# Designing a minibinder for a bacterial enoyl-CoA hydratase/isomerase

The target is a bacterial protein of the enoyl-CoA hydratase/isomerase family.

Target sequence: MLPWTMKKPVIAAVQGHVMGGGCELVMLCDLTIAADNASFGEPEVRFSSVGPALVMPMIIGYKKARELLYFGDTIDAGTALALGMVNRVVPLAELREASLRWAKRLSLISPEALYATKRAINRGADAAGFRTAIYAGLDVVGPLYATKTEFGQKFREMVATEGVPAAVRWRAAQFKE

Starting binder sequence: SAVVIEIDDLDDFDLIEEPVDDANVVVLTFKGYDEETNEDLFQLDFFDKDGEPIHIVRFTRKR

Predicted structure:
């Protein structure tokens, strides 16, 4: 949970396909600026796994988080903005400059005031069960990995014979439409 | 000038304690996906009170 616990504010600057653990890492950052070509998802359920699903409900609410996590769907930058998953969407060519502009604006504020503010927000989230929910959810992962599933076995077989990119494409093709 | 550090993962937070202490703000950039290793490539840029970059930490994570 490093971005969450870091004593300085963290701005995520993202483009392209932000998936799985990368999506979790980005959601743990204090602020996110996304390029207009960005997409987000945690498709682990499509592979008979439980990804880092524990953060998303706290960020975008339970109904939309369940929709994304149960179907393993992805959303575009505009949808992520509308859900409150990201703070700003900019054209790809402007991503670096926009991120630097926000970094410079934050640098005008004392590090102590920013850290105190971040700690207050995070301790409020912990009091609401954020950290407890993460640990409780991790207890679910072990039993699933020990359980053989038809899709899990087929995916692993395809990885062994055709590699990870091919297996991912095979699975994704089943969800078109 | 910025100091570049390469680490395997962010799980070892001790390796970035000094960059965090020196910075006012951090930018995390998703750099891309490496299909051969199935890893996402990330970079942390650390900026001082004047908005100048002072450290760079690069790391990867399994997708």
């Amino acid at each position: 949970m490093l971005p969450w616990t870091m004593k300085k504010p963290v701005i995520a600057a993202v483009q392209g396909h932000v998936m799985g653990g990368g999506c979790e890492l980005v959601m743990l950052c204090d602020l996110t600026i996304a390029a207009d070509n960005a997409s987000f998802g945690e498709p682990e359920v499509r592979f008979s796994s439980v990804g880092p699903a524990l953060v998303m409900p706290m960020i975008i609410g339970y109904k939309k988080a369940r929709e994304l996590l149960y179907f393993g769907d992805t959303i575009d930058a505009g949808t992520a903005l509308a859900l409150g998953m990201v703070n700003r969407v900019v054209p790809l060519a402007e991503l670096r400059e926009a991120s630097l502009r926000w970094a410079k604006r934050l640098s005008l504020i004392s590090p102590e005031a920013l850290y105190a503010t971040k700690r207050a927000i995070n301790r409020g989230a912990d009091a609401a069960g954020f950290r407890t929910a993460i640990y409780a959810g991790l207890d679910v992962v072990g039993p699933l990995y020990a359980t053989k599933t038809e899709f899990g076995q087929k995916f692993r077989e395809m990885v062994a014979t055709e590699g990870v990119p091919a297996a991912v494409r095979w699975r994704a093709a089943q969800f078109k439409e | 000038s910025a100091v570049v550090i390469e680490i395997d993962d962010l799980d070892d937070f001790d390796l970035i304690e000094e960059p965090v202490d020196d910075a006012n703000v951090v930018v995390l950039t998703f750099k891309g996906y490496d299909e051969e290793t199935n890893e996402d490539l990330f970079q942390l840029d650390f900026f001082d009170k004047d908005g100048e970059p002072i450290h760079i930490v690069r790391f990867t994570r399994k997708r």

All structures and effects on binding described here come from computational prediction, not laboratory measurement.

## The binder's second strand and its neighbours

The first mutant combines L10→K, A23→L, V25→I and L28→I. Binder L10 touches target L2, and A23 hydrogen-bonds through its backbone to target K8. Binder V25 sits against target P9, I11, A103 and L106, while L28 pairs backbones with target I11 and A13 and touches target L25 and C29. Engagement with the target likely fades sharply. No reliable bound arrangement emerges, so no single edit can be blamed.

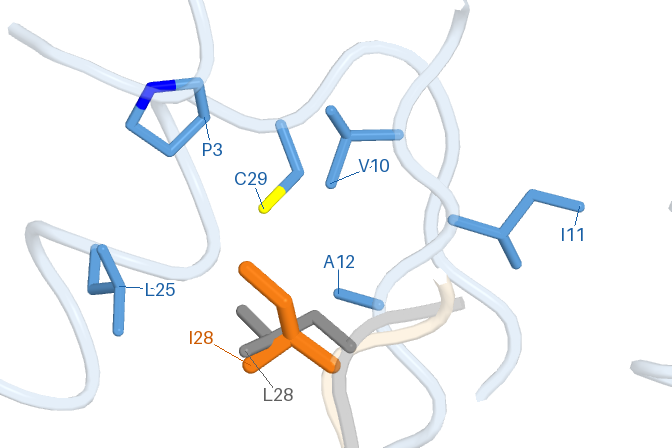
L28→I near target I11, L25 and C29, with the old side chain gray, the new one orange and target residues blue. Only one of the repeated predictions is pictured each time, with dashes for its possible hydrogen bonds; the discussion ignores those that don't recur across predictions.

Next come D14→E, at a helix position without lasting target contact, and N24→R, where the asparagine rests on target S107. Predicted affinity comes out about even, so the starting sequence remains the working design. The arginine hydrogen-bonds to the backbone of target S107 and reaches P111, but binder V20 loses target M6 and binder D48 loses its bond to S107. Gains and losses may cancel.

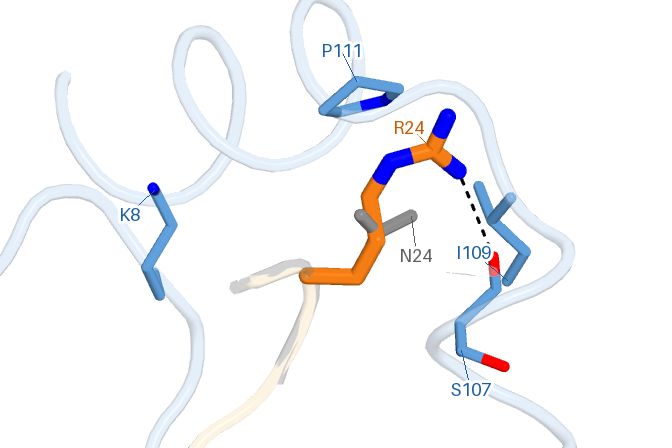
N24→R beside target S107, I109 and P111.

L28→V shortens the strand residue touching target L25 and C29, and R61→K replaces another neighbour of target L25. The mutant's modelled grip is looser than before. Valine keeps the backbone pairing but loses both side-chain contacts, and the lysine lies against target G21 instead. Reduced packing around target L25 is a plausible cause, with either edit contributing.

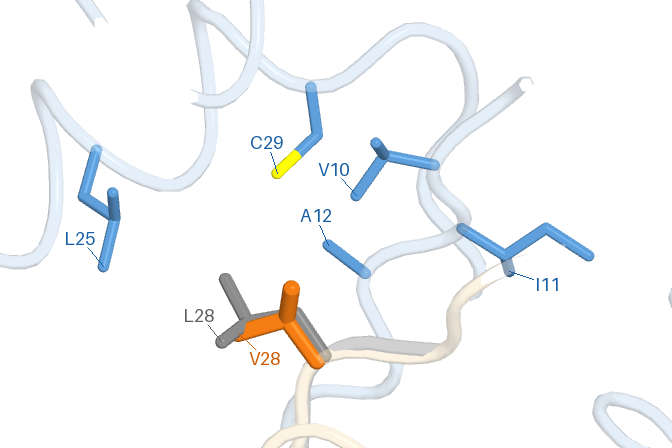
L28→V near target I11, L25 and C29.

A23→D alters the loop residue bonded to target K8, and R61→Y replaces the arginine on target L25. If both are made, binding is likely to be much poorer. The complex has no dependable placement, leaving no contacts to explain the result.

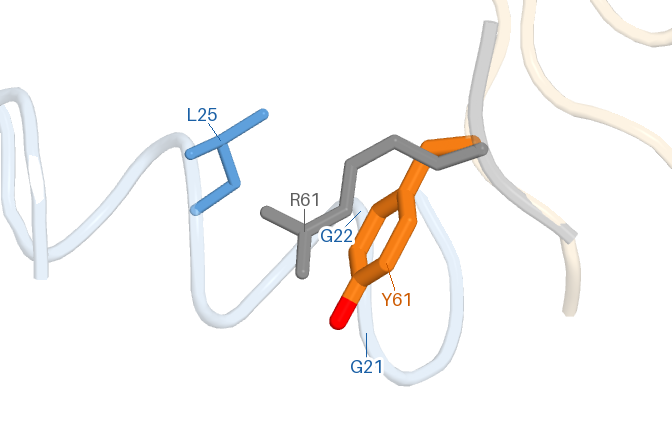
R61→Y near target G21, G22 and L25.

Another mutant carries V20→A, A23→S, N24→S and R61→L. Binder V20 lies on target M6 and, like A23, hydrogen-bonds to target K8; N24 touches target S107, and R61 target L25. Together the edits make predicted binding weaker. Serine 24 bonds to target S107, but positions 20 and 23 now only graze K8, and leucine 61 makes faint contact. Binder D21 also loses its backbone bond to K8, suggesting that this edge of the interface loosens.

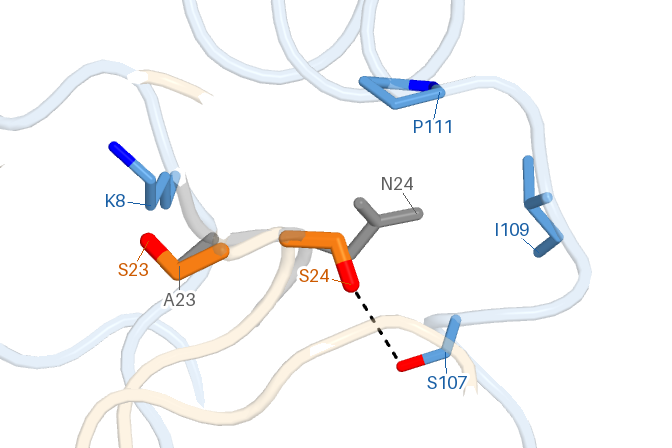
N24→S and A23→S near target K8, S107 and P111.

## The sheet facing the target's helices

D22→E, N24→R, V27→I and F42→W come together. Binder D22 grazes target K8, N24 touches target S107, V27 meets target I11, and F42 rests on target L25. The way I read the prediction, this is a gain for binding, and all four edits enter the working design.

Isoleucine 27 reaches target S99, L100 and A103, and the tryptophan spreads across target G22, L25 and V26. Arginine 24 again engages target S107 and P111, while glutamate 22 stays peripheral. Since N24→R brought no clear gain earlier, fuller hydrophobic packing at 27 and 42 is the likelier explanation, though neither edit is isolated.

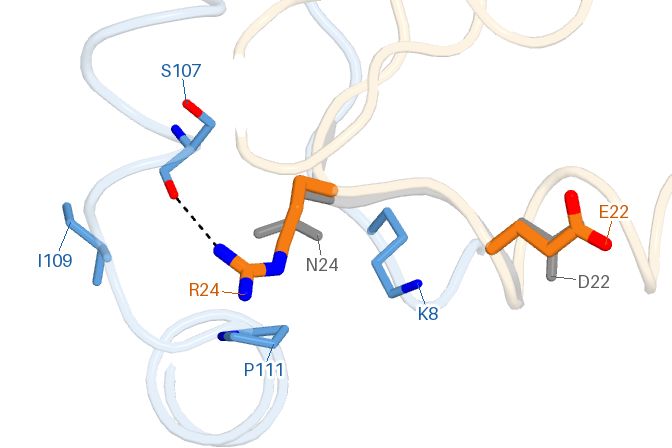
N24→R and D22→E near target K8, S107 and P111.

D40→E lengthens a residue that brushes target M19, and K49→R changes a loop residue whose backbone now bonds to target S107. Engagement likely remains steady, and neither edit is kept. The glutamate remains marginal, and the arginine preserves the backbone bond, which needs no particular side chain.

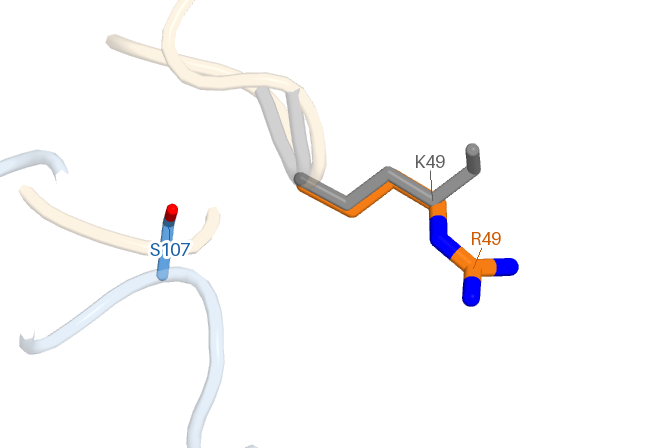
K49→R beside target S107.

V25→W and V26→L enlarge adjacent strand residues. Binder V25 fits among target I11, A103, L106 and S107; binder V26 touches target M6 and V10 and pairs backbones with P9 and I11. Predicted affinity comes out far behind the working design's. The leucine retains its contacts and adds target K8, whereas the tryptophan leaves target I11 and L106, lying on A103 and K104 and bonding to S107. The ring may be too large for valine's niche, although the leucine could share responsibility.

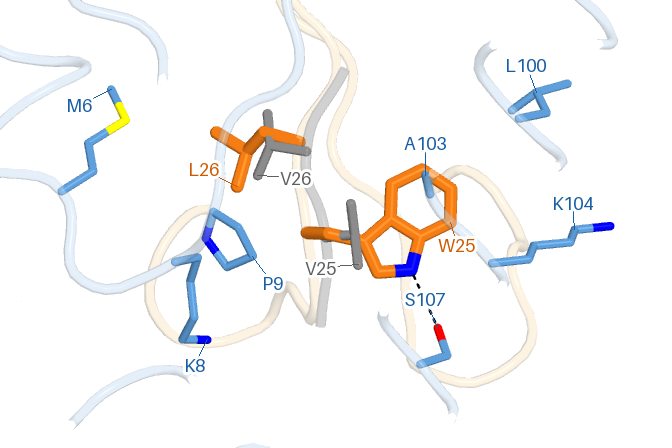
V26→L and V25→W among target M6, K8, A103, K104 and S107.

## The binder's helix and the rim of the sheet

The next mutant combines L10→I, F13→L, V20→T and A23→P. Binder L10 and F13 touch target L2, V20 touches target M6, and both V20 and A23 bond to target K8. Its modelled grip is far looser than before. Positions 10 and 13 still reach target L2, but the threonine disengages, and the bonds from binder positions 20, 21 and 23 to K8 disappear. Proline rests on K8 yet has no backbone NH to donate. Disruption of this anchor plausibly explains the loss.

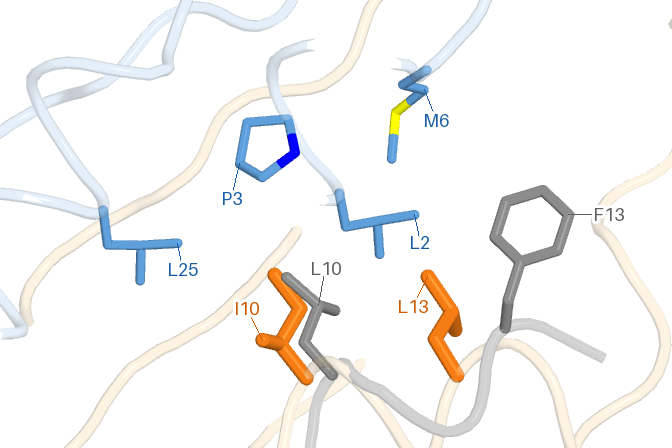
L10→I and F13→L near target L2, P3 and M6.

P19→L changes a helix residue with no lasting target contact, and F47→V shrinks a strand residue lying on target L100. With both made, binding is likely to be better, and both join the working design. The leucine stays off the target, while the valine touches target A103. Elsewhere, binder V20, T29 and F30 gain packing on target K8, A13 and H17, respectively, though a few other contacts lapse. The smaller side chain may let the sheet settle, or replacing proline may help the helix; the pair cannot be separated.

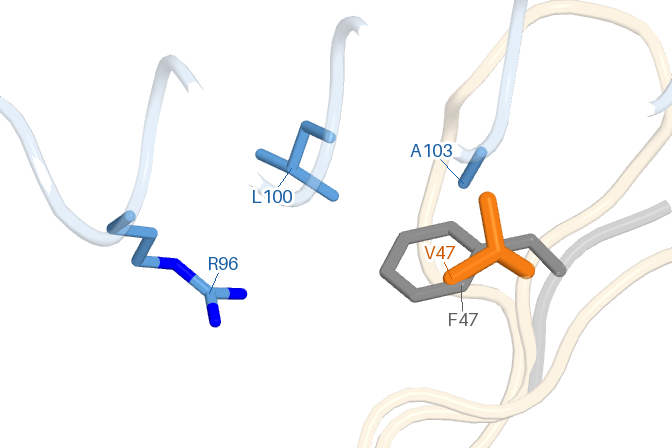
F47→V near target R96, L100 and A103.

D11→E alters a loop residue away from the target, and F13→V removes a ring that touches target L2. The edits make predicted binding no different and are not kept. Neither new residue holds a contact, but binder I16 picks up target L2, perhaps compensating.

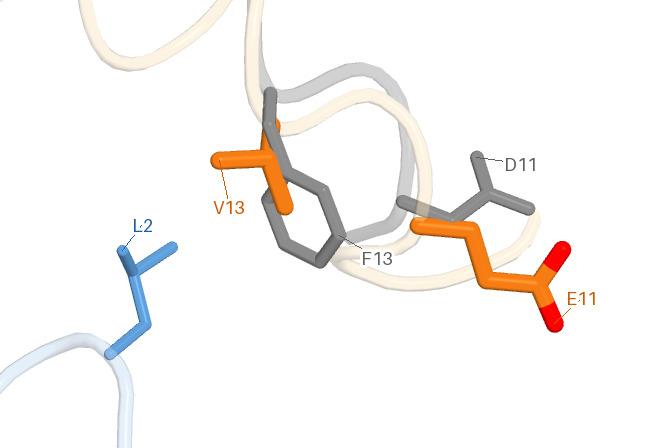
F13→V and D11→E near target L2.

F13→V, again at the contact with target L2, is now paired with P53→V, in a loop resting on target L100. I read this prediction as a non-event for binding, and the working design stands. Valine 13 skims target L2, valine 53 skims target R96 and L100, and binder I16 again meets L2. Neither original contact appears essential.

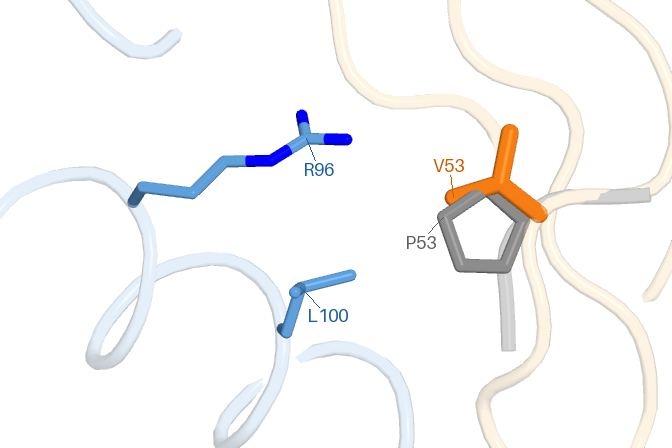
P53→V near target R96 and L100.

E35→P changes the loop residue touching target P165, alongside P53→V at target L100. Engagement likely holds steady, and neither edit is carried forward. The new proline has no lasting contact and the valine only faint ones, suggesting that these loop side chains contribute little.

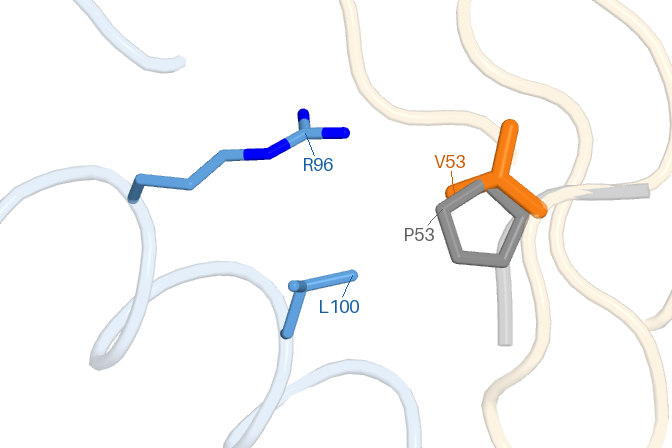
P53→V with target R96 and L100.

L10→I alters a contact with target L2, and K49→R a residue that now only brushes target K104 and S107. Predicted affinity comes out even, leaving the working design unchanged. The isoleucine lets go of target L2 and the arginine stays marginal. Packing on L2 again looks dispensable.

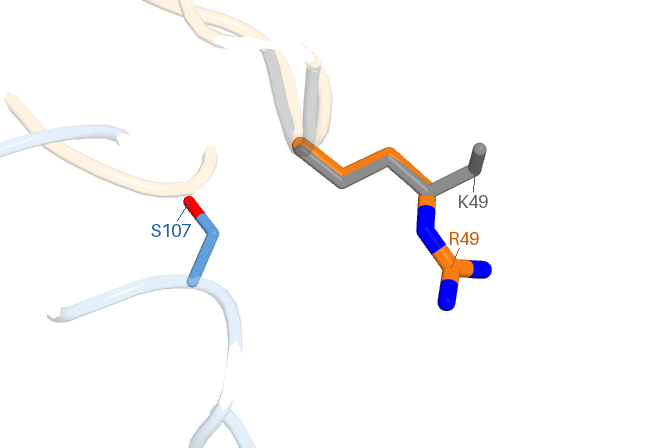
K49→R near target S107.

## The middle of the sheet and its flanks

I27→A, Q43→F, D45→G and K49→R are made together. Binder I27 lies against target S99 and L100, D45 forms a salt bridge with target R96, Q43 grazes R96, and K49 grazes target K104 and S107. The modelled grip is much looser than before. The alanine only skims target I11, positions 43 and 45 make no lasting contact, and the arginine remains peripheral. Lost packing and the lost charge pair are both plausible causes, and glycine may also destabilize the strand.

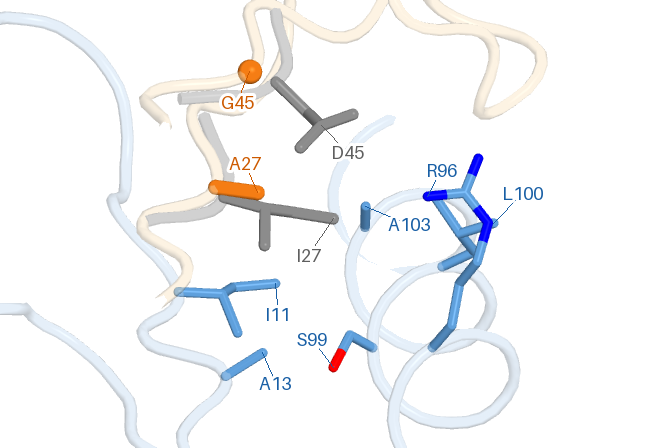
I27→A and D45→G near target I11, R96, S99 and L100.

I27→N replaces the isoleucine on target S99 and L100, and P53→D replaces the proline on L100. If both are made, binding is likely to be far poorer. The asparagine hydrogen-bonds to target S99 but gives up the packing, and the aspartate disengages. Valine at 53 was tolerated, which points toward position 27, though a charge near target L100 could also hurt. A new hydrogen bond need not repay the loss of hydrophobic contact.

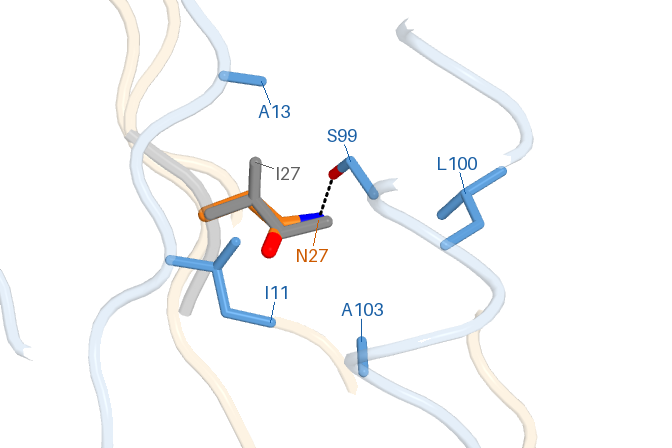
I27→N among target I11, S99, L100 and A103.

Another mutant combines L28→K, F30→W, D40→E and R61→Y. Binder L28 and F30 both pair with the target's strand; L28 also touches target L25 and C29, and F30 target Q15, H17 and V18. Binder D40 grazes target M19, and R61 target L25. The edits make predicted binding far weaker, and no convincing complex forms. Putting a charge into leucine's nonpolar site is a likely cost, but the two new rings may also interfere.

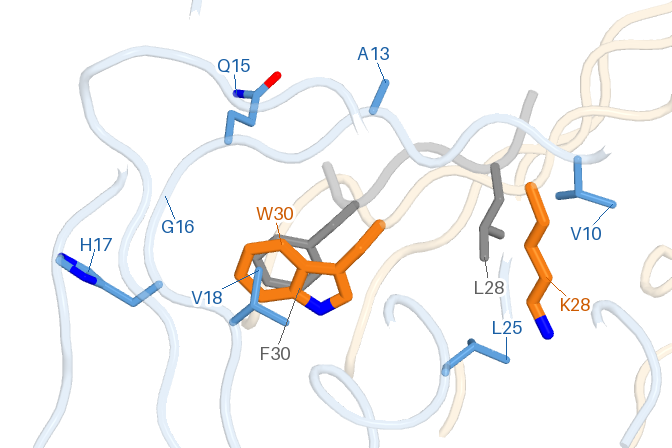
L28→K and F30→W laid onto the earlier design's pose, near target A13, H17, V18 and L25.

W42→Q replaces the ring covering target G22, L25 and V26, and G51→W enlarges a loop residue that just reaches target L100 and K104. As I read the prediction, this is a heavy loss for binding. The binder cannot be placed reliably. Glutamine may leave the hydrophobic patch uncovered, while tryptophan may crowd the target's helix or strain the loop.

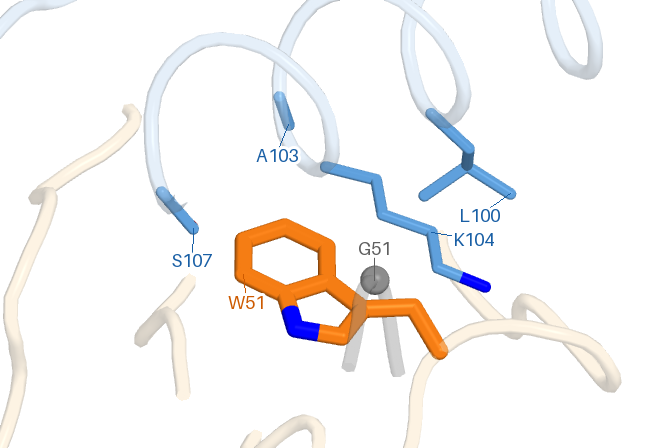
G51→W laid onto the earlier design's pose, near target L100, A103 and K104.

V20→Q, R24→D, V26→F and R61→I come together. Binder V20 touches target M6 and bonds to K8, and R24 engages target S107 and P111. Binder V26 pairs with the target's strand while touching target M6 and V10, and R61 grazes target L25. Engagement likely fades sharply. The phenylalanine preserves the pairing and packing, but the glutamine and aspartate lose their predecessors' hydrogen bonds and make only faint contact, as does the isoleucine. Weakened anchors at target K8 and S107 may be responsible, though the ring's bulk cannot be excluded.

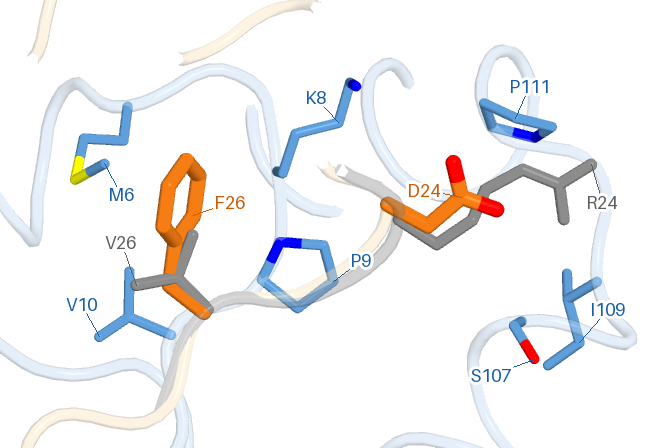
V26→F and R24→D near target M6, K8, V10, S107 and P111.

## The complete interface

The best design carries P19→L, D22→E, N24→R, V27→I, F42→W and F47→V. It is predicted to bind far better than the start, with a confidently modelled interface.

Final sequence: SAVVIEIDDLDDFDLIEELVDEARVVILTFKGYDEETNEDLWQLDFVDKDGEPIHIVRFTRKR

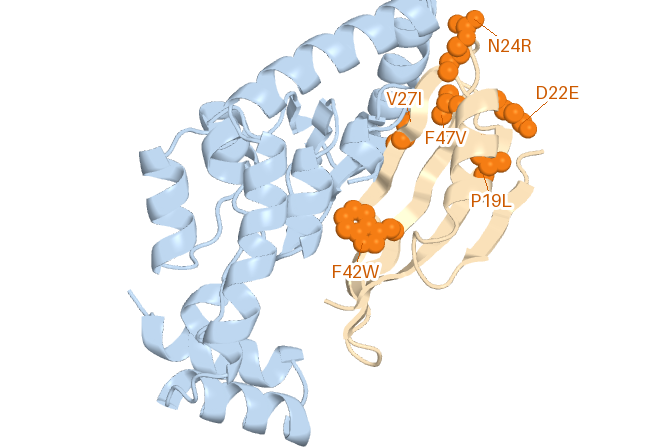
The whole final complex, with the target pale blue, the binder pale orange and side chains that differ from the start as orange spheres.

## What this target wants from a binder

The predictions favor a binder strand that pairs with the target's backbone at P9, I11 and A13 through binder positions 26, 28 and 30. Along it they favor compact valines at 25 and 26, isoleucine at 27 against target S99 and L100, leucine at 28 against target L25 and C29, and phenylalanine at 30. Beside that strand, the preferred combination has a broad aromatic at binder 42, a small hydrophobic residue at 47, and aspartate at 45 facing target R96.

At the edge, they favor binder V20, D21 and A23 holding their backbone bonds to target K8, with arginine at 24 reaching target S107. Binder positions 10, 13, 35, 49 and 53 tolerate some change.

The predictions disfavor designs with extra bulk at binder 25 and 26, small or polar residues at 27, a polar residue at 42 paired with bulk at 51, or replacements at 20, 23, 28 or 61. Because edits always came in groups, these preferences are firmer for combinations than for any single residue.